The target was a heme-binding protein from an Erysipelotrichaceae bacterium, and the sequence used may represent a single domain of it. The binder was a nanobody (VHH), modelled against a site formed mostly by loops.

Target sequence: MMNFNEFLHVQALEMGLEAVRLVKERQWRRIGVRIILHDVLVFQYLMDGKNEDNYLQGKINVVKTTGLSSDEVYNRRAEFEHLLDKAEYCVSGGAVPIIVKGEVYGVIAISGMTQEKDHELAMEVLKNAYERVSA

Starting nanobody: QVQLQESGGGLVQPGGSLRLSCTASESLSSFYDMGWYRQISGKERELVARIETGSGTTDYSDSVKGRFTITRDNTKNTVYLQMNSLKRGDTAVYYCNAFRYFRGGDSDIWGQGTQVTVSS

Backbone model:
Amino acid sequence: MMNFNEFLHVQALEMGLEAVRLVKERQWRRIGVRIILHDVLVFQYLMDGKNEDNYLQGKINVVKTTGLSSDEVYNRRAEFEHLLDKAEYCVSGGAVPIIVKGEVYGVIAISGMTQEKDHELAMEVLKNAYERVSA
Amino acid sequence: QVQLQESGGGLVQPGGSLRLSCTASESLSSFYDMGWYRQISGKERELVARIETGSGTTDYSDSVKGRFTITRDNTKNTVYLQMNSLKRGDTAVYYCNAFRYFRGGDSDIWGQGTQVTVSS
């Protein structure tokens, strides 16, 4: 489990820009990225062709309510039926908690690809951010 | 259930041309994007060309830029891939794809695939 000692706004910027760069390099589908720290929006970018993407906030809401990635909640959705038909939640992979000192401190959310790739990319950029500070 | 029907594959000599067609069982506007992927024997399926149904924005893999063109006809629910200046390396099964997302899951919809063989 990636457990940060601290997480700064510049790290959120770095992760968001990396997600967009990787999507372009790999010629993956265009995405939106949203990063929230302490309930404050500190990064958002919607690639060309992405207008509104209510799935970003819906995925974030899953993480904030459960403390789990939206991918894990999707995989365990029988345990989370109370979220499945509420409009404010999007139970679909792509949002991952940012853990600082053992607590959910923030959330990175990605949307625009399959839920598996949204989750994979969110995990990848978070892992890279973690490796940069734990090295 | 959405179905994608592909046509237009076949055998062609290097330097030749083919046009692939993919007709969807519903309006193209119901998808976020549509496109073509290919699987070269022994390799993973890769993007060839994609068109976003709202904006008309296109993406091409580097290996086909300038040679292939994706277009659409909304009145026929059909996307086309015009493949020019074909090379032996373009030999693959070509799959039509449509992408629609919804709450609780995303959906890639795939055609059955059509073989394109470039050989002299």
């Amino acid at each position: 489990m990636m457990n940060f000692n601290e997480f700064l706004h510049v790290q959120a910027l770095e992760m968001g820009l990396e997600a967009v760069r990787l999507v372009k390099e790999r010629q993956w589908r265009r995405i939106g990225v949203r990063i929230i720290l302490h309930d404050v929006l500190v990064f958002q970018y919607l690639m060309d062709g992405k207008n509104e993407d209510n799935y970003l906030q819906g995925k974030i809401n899953v993480v904030k309510t459960t403390g789990l990635s939206s991918d894990e909640v999707y995989n365990r959705r029988a345990e989370f039926e109370h979220l499945l038909d509420k409009a404010e939640y999007c139970v679909s992979g792509g949002a991952v908690p940012i853990i600082v000192k053992g607590e959910v401190y923030g959330v990175i959310a990605i949307s625009g690809m399959t839920q598996e790739k949204d989750h994979e990319l969110a995990m990848e950029v978070l892992k890279n951010a973690y490796e940069r500070v734990s090295a | 259930q959405v179905q994608l029907q592909e046509s237009g594959g076949g055998l062609v000599q290097p330097g030749g041309s083919l046009r692939l067609s993919c007709t969807a069982s519903e309006s193209l506007s119901s998808f976020y994007d549509m496109g073509w992927y290919r699987q070269i024997s022994g390799k993973e399926r890769e993007l060839v060309a994609r068109i976003e149904t709202g904006s008309g924005t296109t993406d091409y893999s580097d290996s086909v830029k300038g040679r292939f063109t994706i277009t659409r006809d909304n009145t026929k629910n059909t996307v086309y891939l015009q493949m020019n200046s074909l090379k032996r390396g373009d030999t693959a099964v070509y799959y039509c794809n449509a992408f629609r997302y919804f709450r609780g899951g995303d959906s890639d919809i795939w055609g059955q695939g059509t073989q394109v063989t470039v050989s002299s």

Residues are numbered sequentially along each chain, with no antibody numbering scheme. The site included a basic region around target R29, R30 and K50, along with target Y55 and the stretches around K86 and T114. All structures and outcomes here were computed, by predicting each complex and assessing its interface, and none was measured. Each candidate added one mutation to the best design so far.

## Candidate 1: D108H

Binder D108, in CDR3, formed a salt bridge with target R29 and was changed to histidine. I'd call D108H a loser for predicted binding, by a wide margin, and it was dropped.

The variant could not be placed reliably on the target, so its contacts were unknown. Histidine is mostly uncharged at neutral pH, which suggests that the interface depended on a negative charge beside target R29.

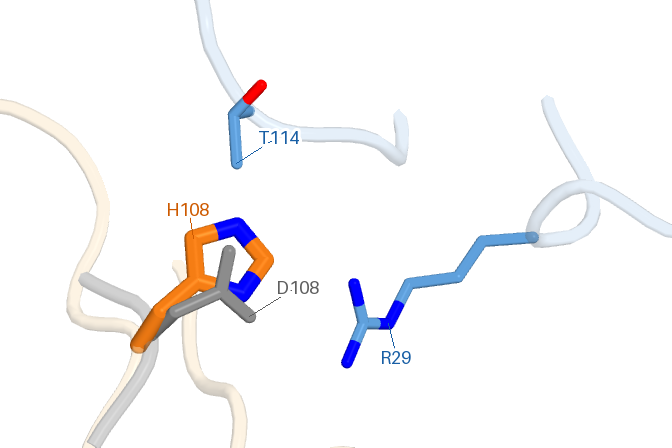
D108H overlaid on the earlier design's pose, with the old side chain in gray, the new one in orange and target R29 and T114 in blue. Dashes in these pictures mark polar contacts in a single prediction; the text counts only contacts that most of the models share.

## Candidate 2: R50K

Binder R50, in CDR2, hydrogen-bonded to the backbone of target W28 and lay against target R29 despite their shared charge. The R50K variant was built from the starting design. It was predicted to be much the weaker binder and was discarded.

Again, no dependable binding arrangement emerged. Lysine kept the positive charge, so the likely loss was arginine's reach and its flat guanidinium group, which can both stack and donate hydrogen bonds.

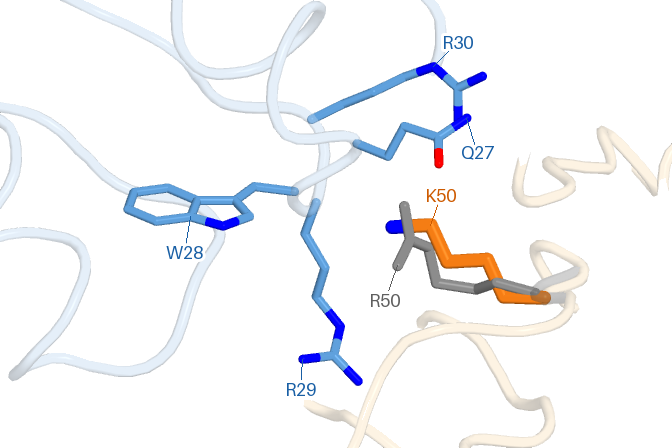
R50K overlaid on the earlier design's pose, with target Q27, W28, R29 and R30.

## Candidate 3: D106Q

Binder D106, in CDR3, rested on target T114 and Q115, hydrogen-bonded to the Q115 backbone and sat near the similarly charged target D118. The predicted verdict on D106Q was an impaired binder, and it was not kept.

Glutamine preserved the packing and the backbone bond, removed the like-charge pairing and added a hydrogen bond to target S92. These apparently favorable changes did not explain the result.

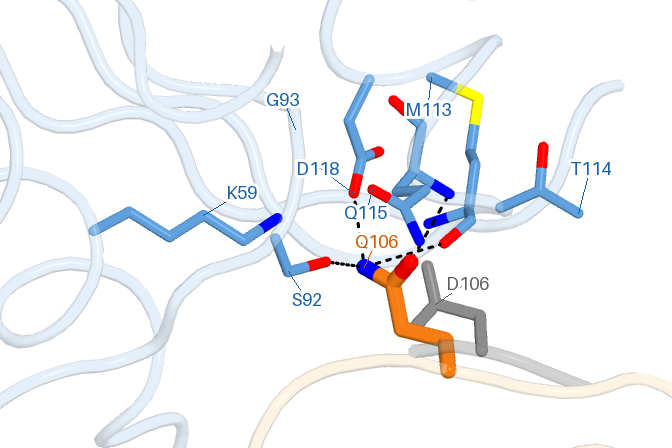
D106Q among target S92, T114, Q115 and D118.

## Candidate 4: R103Q

Binder R103, in CDR3, hydrogen-bonded to the backbone of target K86 and Y89 and touched target A87. The R103Q variant was no different from the best design so far in predicted binding, so arginine stayed.

Glutamine found no consistent partner, and binder D106 lost its packing on target T114 and its bond to target Q115. Since this cost so little, arginine's contacts probably brought little net benefit.

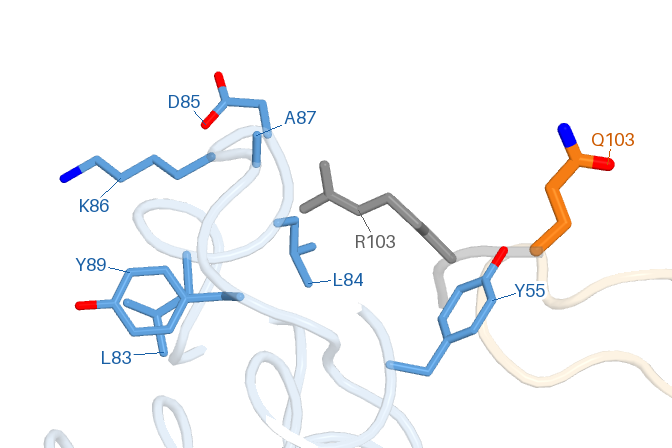
R103Q beside target Y55, K86, A87 and Y89.

## Candidate 5: Y101L

Binder Y101, in CDR3, leaned against target Y55 and was replaced by leucine. I'd call Y101L neutral for predicted binding, and it was not carried forward.

Leucine still touched target Y55 and added a hydrogen bond to it through the binder backbone, while binder Y32 lost its packing against target K50. An aromatic ring appeared to be dispensable at position 101.

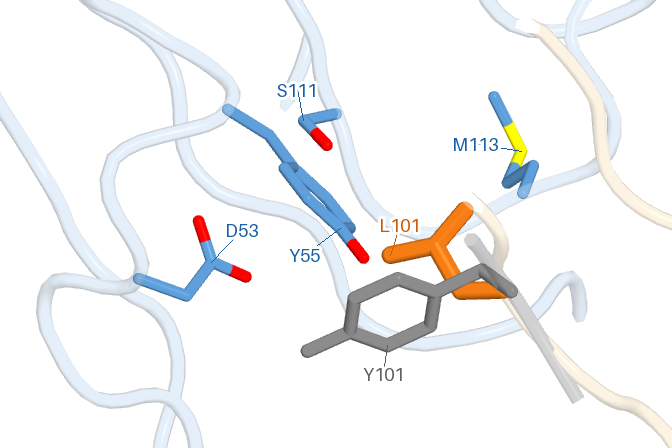
Y101L with target D53, Y55, S111 and M113.

## Candidate 6: D33E

Binder D33, in CDR1, lay against target R29 and formed a salt bridge with it. The D33E variant was built from the starting design, was modelled as the weaker binder and was set aside.

Glutamate kept both interactions, but others shifted. Binder Y32 left target K50 for target Y55, and binder R50 and Y101 gained hydrogen bonds to the target's Q27 backbone and D118, respectively. The extra methylene may have preserved the salt bridge at the expense of the surrounding fit.

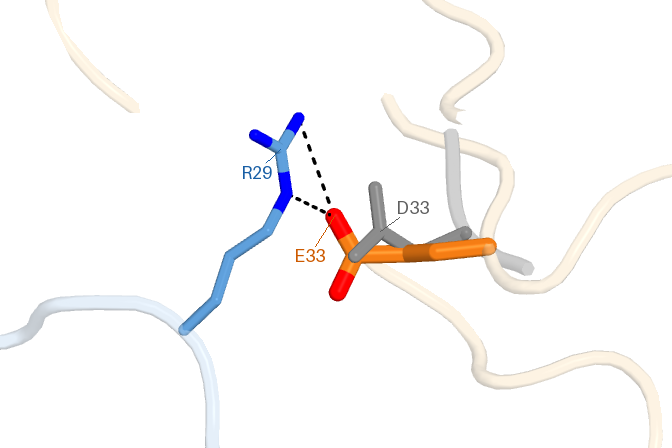
D33E next to target R29.

## Candidate 7: Y101I

This mutation put isoleucine in place of binder Y101, the CDR3 residue resting on target Y55. The predicted verdict on Y101I was an improved binder, and it became the best design so far.

Isoleucine contacted both Y55 and G112 of the target, and binder R103 gained packing against target Y55 and C90. Leucine is equally large and similarly hydrophobic but had brought no gain, so the benefit probably came from shape. Isoleucine branches closer to the backbone, which may have suited this surface or steadied the loop.

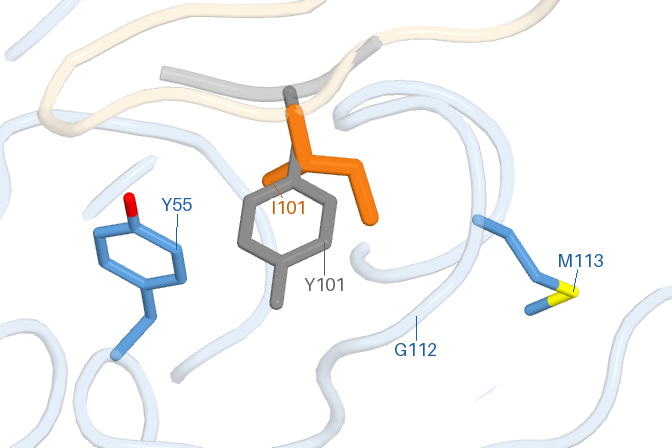
Y101I with target Y55, G112 and M113.

## Candidate 8: R103N

Binder R103 now touched target Y55, A87 and C90, bonded to the target backbone at K86 and Y89, and used its own backbone to bond to Y55. The R103N variant was a stronger predicted binder than the best design so far and was carried forward with Y101I.

Asparagine hydrogen-bonded to the backbone of target L83, L84, K86, Y89 and V91, and nestled against L84, Y89 and C90. Binder G104 and G105 formed backbone-to-backbone bonds with target V91, and the backbone of binder I101 bonded to target Y55. The short amide probably fitted into the target loop and let CDR3 draw closer. That apparently outweighed losing the links from binder R50 to target W28 and from binder E52 to target R30.

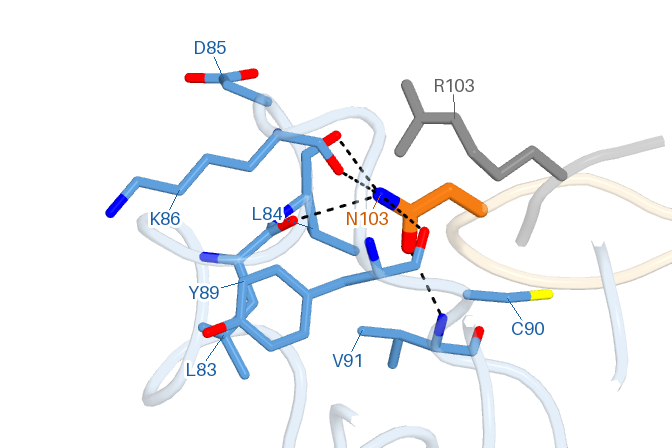
R103N with target L83, L84, K86, Y89, C90 and V91.

## Candidate 9: D59T

Binder D59, in CDR2, touched target R30 and made a salt bridge with it before being changed to threonine. I'd call D59T neutral for predicted binding, and aspartate was retained.

Threonine hydrogen-bonded to target R30, and binder E52 took up a salt bridge with that arginine. This exchange may have offset the missing charge, as well as the contacts lost between binder T57 and target R30 and between binder Y32 and target K50.

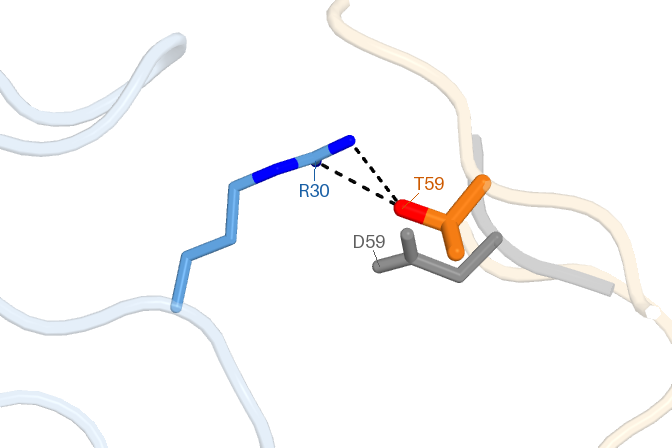
D59T next to target R30.

## Candidate 10: N103S

Binder N103, in CDR3, held a network of hydrogen bonds to the target backbone between L83 and V91. The N103S variant was built from the best design so far. It was computed to be the weaker binder, so asparagine stayed.

Serine kept only the packing on target C90 and the bond to target V91, and binder G105 lost its own bond to V91. Serine was probably too short to span the loop, whereas glutamine, tried on an earlier design, may have been too long.

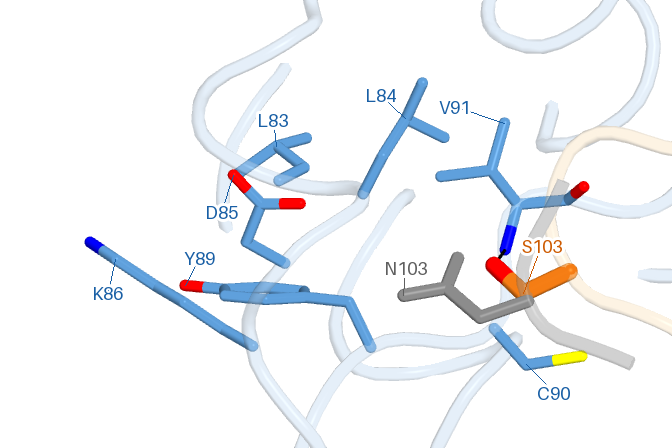
N103S with target L83, L84, K86, Y89, C90 and V91.

## Candidate 11: G105K

Binder G105, in CDR3, paired its backbone with that of target V91. The predicted verdict on G105K was a severely impaired binder, and it was rejected.

The backbone bond disappeared, and lysine only grazed target Y74 and Q115. Binder N103 lost its bond to target L83 and its packing on L84, while binder E52 switched from target K50 to R30. Glycine's small size and flexibility had likely allowed a close approach that lysine could not match.

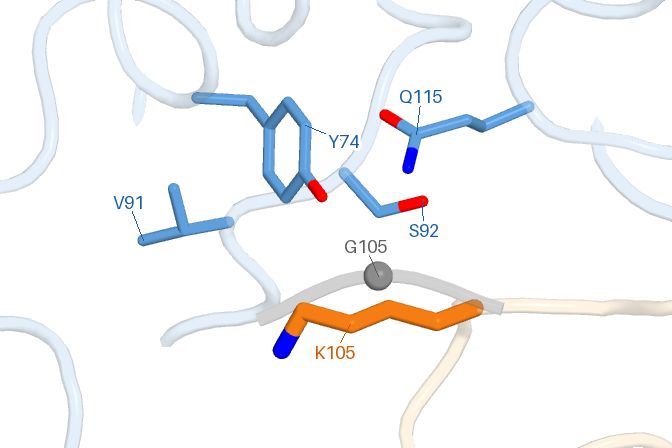
G105K with target Y74, V91, S92 and Q115.

## Candidate 12: D33W

Tryptophan replaced binder D33, the CDR1 acid paired with target R29. The D33W variant was a weaker predicted binder than the best design so far and was dropped.

The ring still lay against target R29, but the salt bridge was gone, as was the hydrogen bond from binder N97. Binder E52 turned from target K50 to R29 and R30 without making up the loss. Together with D33E, this suggested that position 33 needed both a negative charge and a short side chain.

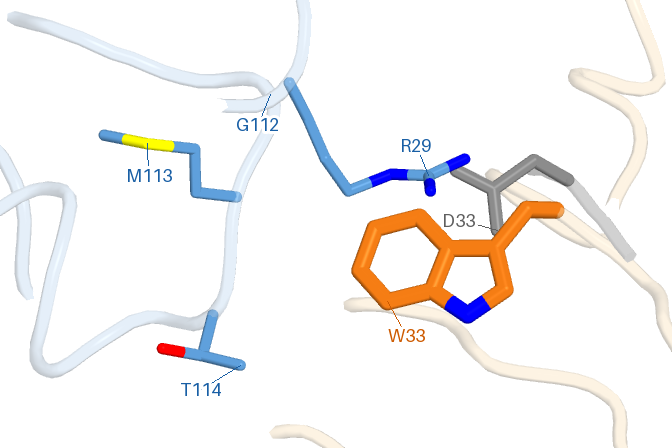
D33W with target R29, G112, M113 and T114.

## Candidate 13: S55D

Binder S55, in CDR2, sat against target G49 and was changed to aspartate. I'd call S55D a winner for predicted binding, and it joined Y101I and R103N.

Aspartate kept that contact and added a hydrogen bond to the G49 backbone. Binder E52 gained packing on target R30 and G49, and binder T57 on target D48, although binder Y32 let go of target K50. The new bond probably seated CDR2 more snugly, and the nearby basic residues may have favored an acid.

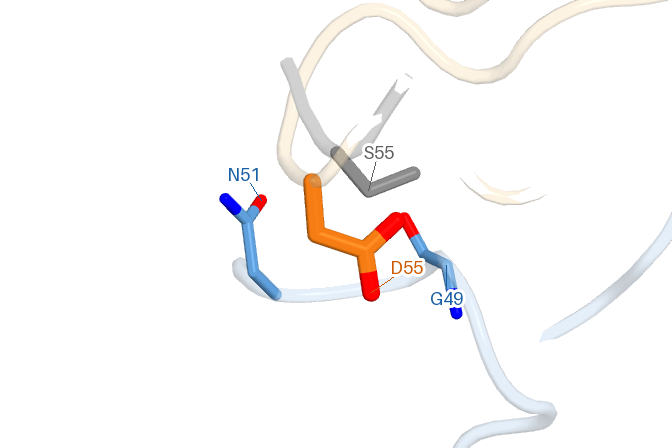
S55D beside target G49 and N51.

## Candidate 14: G54D

Binder G54, in CDR2, made only glancing contact with target N51. The G54D variant was built from the best design so far. It was predicted to be neither stronger nor weaker, so glycine remained.

Aspartate touched target N51 and hydrogen-bonded to it. The cost of stripping water from the carboxylate, or of losing glycine's flexibility, may have cancelled that gain.

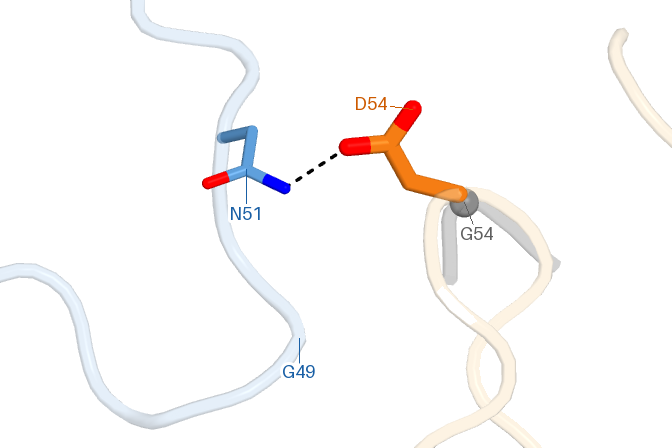
G54D beside target G49 and N51.

## Candidate 15: Y32E

Binder Y32, in CDR1, by now lay against target Y55 and G112 and hydrogen-bonded to target S111. The predicted verdict on Y32E was an improved binder, and the mutation was kept.

Glutamate gave up those contacts for a salt bridge with target K50. Pairing with the lysine was apparently worth more than the ring's packing, consistent with the basic character of this region.

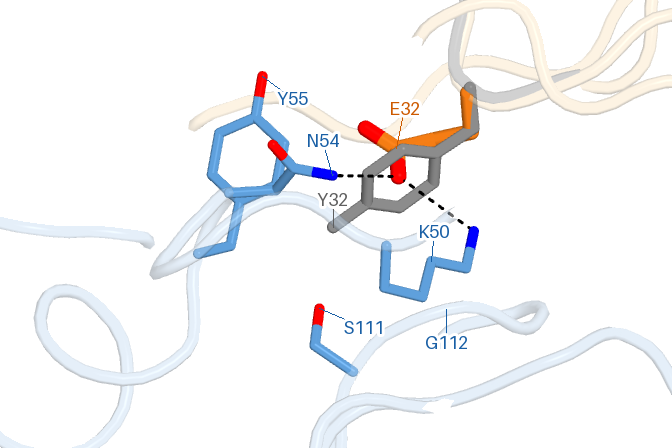
Y32E with target K50, Y55, S111 and G112.

## Candidate 16: N97W

Binder N97, in CDR3, hydrogen-bonded to target R29. The N97W variant was a far weaker predicted binder than the best design so far and was discarded.

Tryptophan scarcely contacted target R29. Binder E32 and E52 gained salt bridges with target R30, but E52 lost its bridge to target K50, and binder D55 and T57 lost packing on target G49 and R30, respectively. The bulky ring probably did not fit beside R29 and disturbed the seating of CDR2.

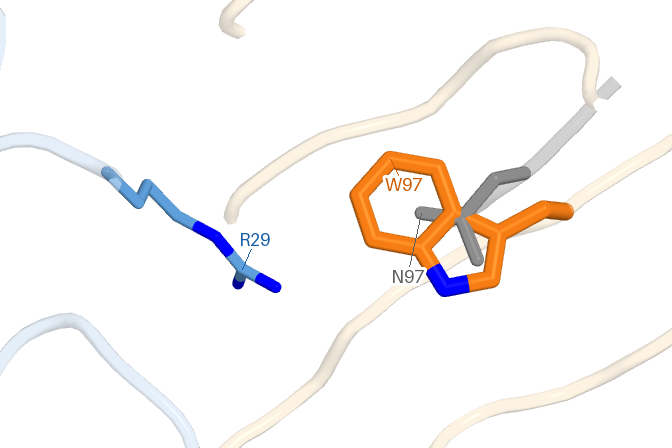
N97W next to target R29.

## The resulting design

The overall best design was candidate 15, which carried Y32E, S55D, Y101I and R103N. It was predicted to bind far better than the starting nanobody, and its interface was modelled with confidence.

Final sequence: QVQLQESGGGLVQPGGSLRLSCTASESLSSFEDMGWYRQISGKERELVARIETGDGTTDYSDSVKGRFTITRDNTKNTVYLQMNSLKRGDTAVYYCNAFRIFNGGDSDIWGQGTQVTVSS

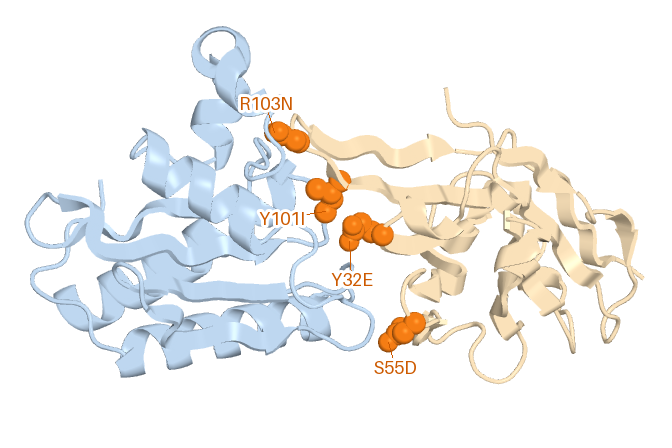
The whole final complex, with the target in pale blue, the binder in pale orange and the side chains that differ from the start as orange spheres.

## What this target wants from a binder

The predictions favored acidic side chains facing the target's basic region: binder D33 and D108 at target R29, binder E32 and E52 at target K50, and binder D59 at target R30, where threonine served about as well. The surroundings of target R29 were especially intolerant of change. They favored aspartate at binder positions 33 and 108, arginine at 50 and asparagine at 97. Binder F99 also packed there but was never varied.

Elsewhere, the predictions favored a close fit, often to the target's backbone. That meant isoleucine at binder position 101 against target Y55 and G112, asparagine at 103 in the target's L83 to V91 stretch, and the glycines that followed it lying along target V91. Aspartate was preferred at binder position 55, beside target G49, and at 106, beside target T114 and Q115.

The predictions argued against removing or lengthening the acids around target R29, placing tryptophan beside it, swapping binder R50 for lysine, shrinking binder N103 or putting a long side chain at binder position 105. Keeping a charge or adding a hydrogen bond did not by itself ensure better predicted binding, and side-chain length and shape appeared to matter as well.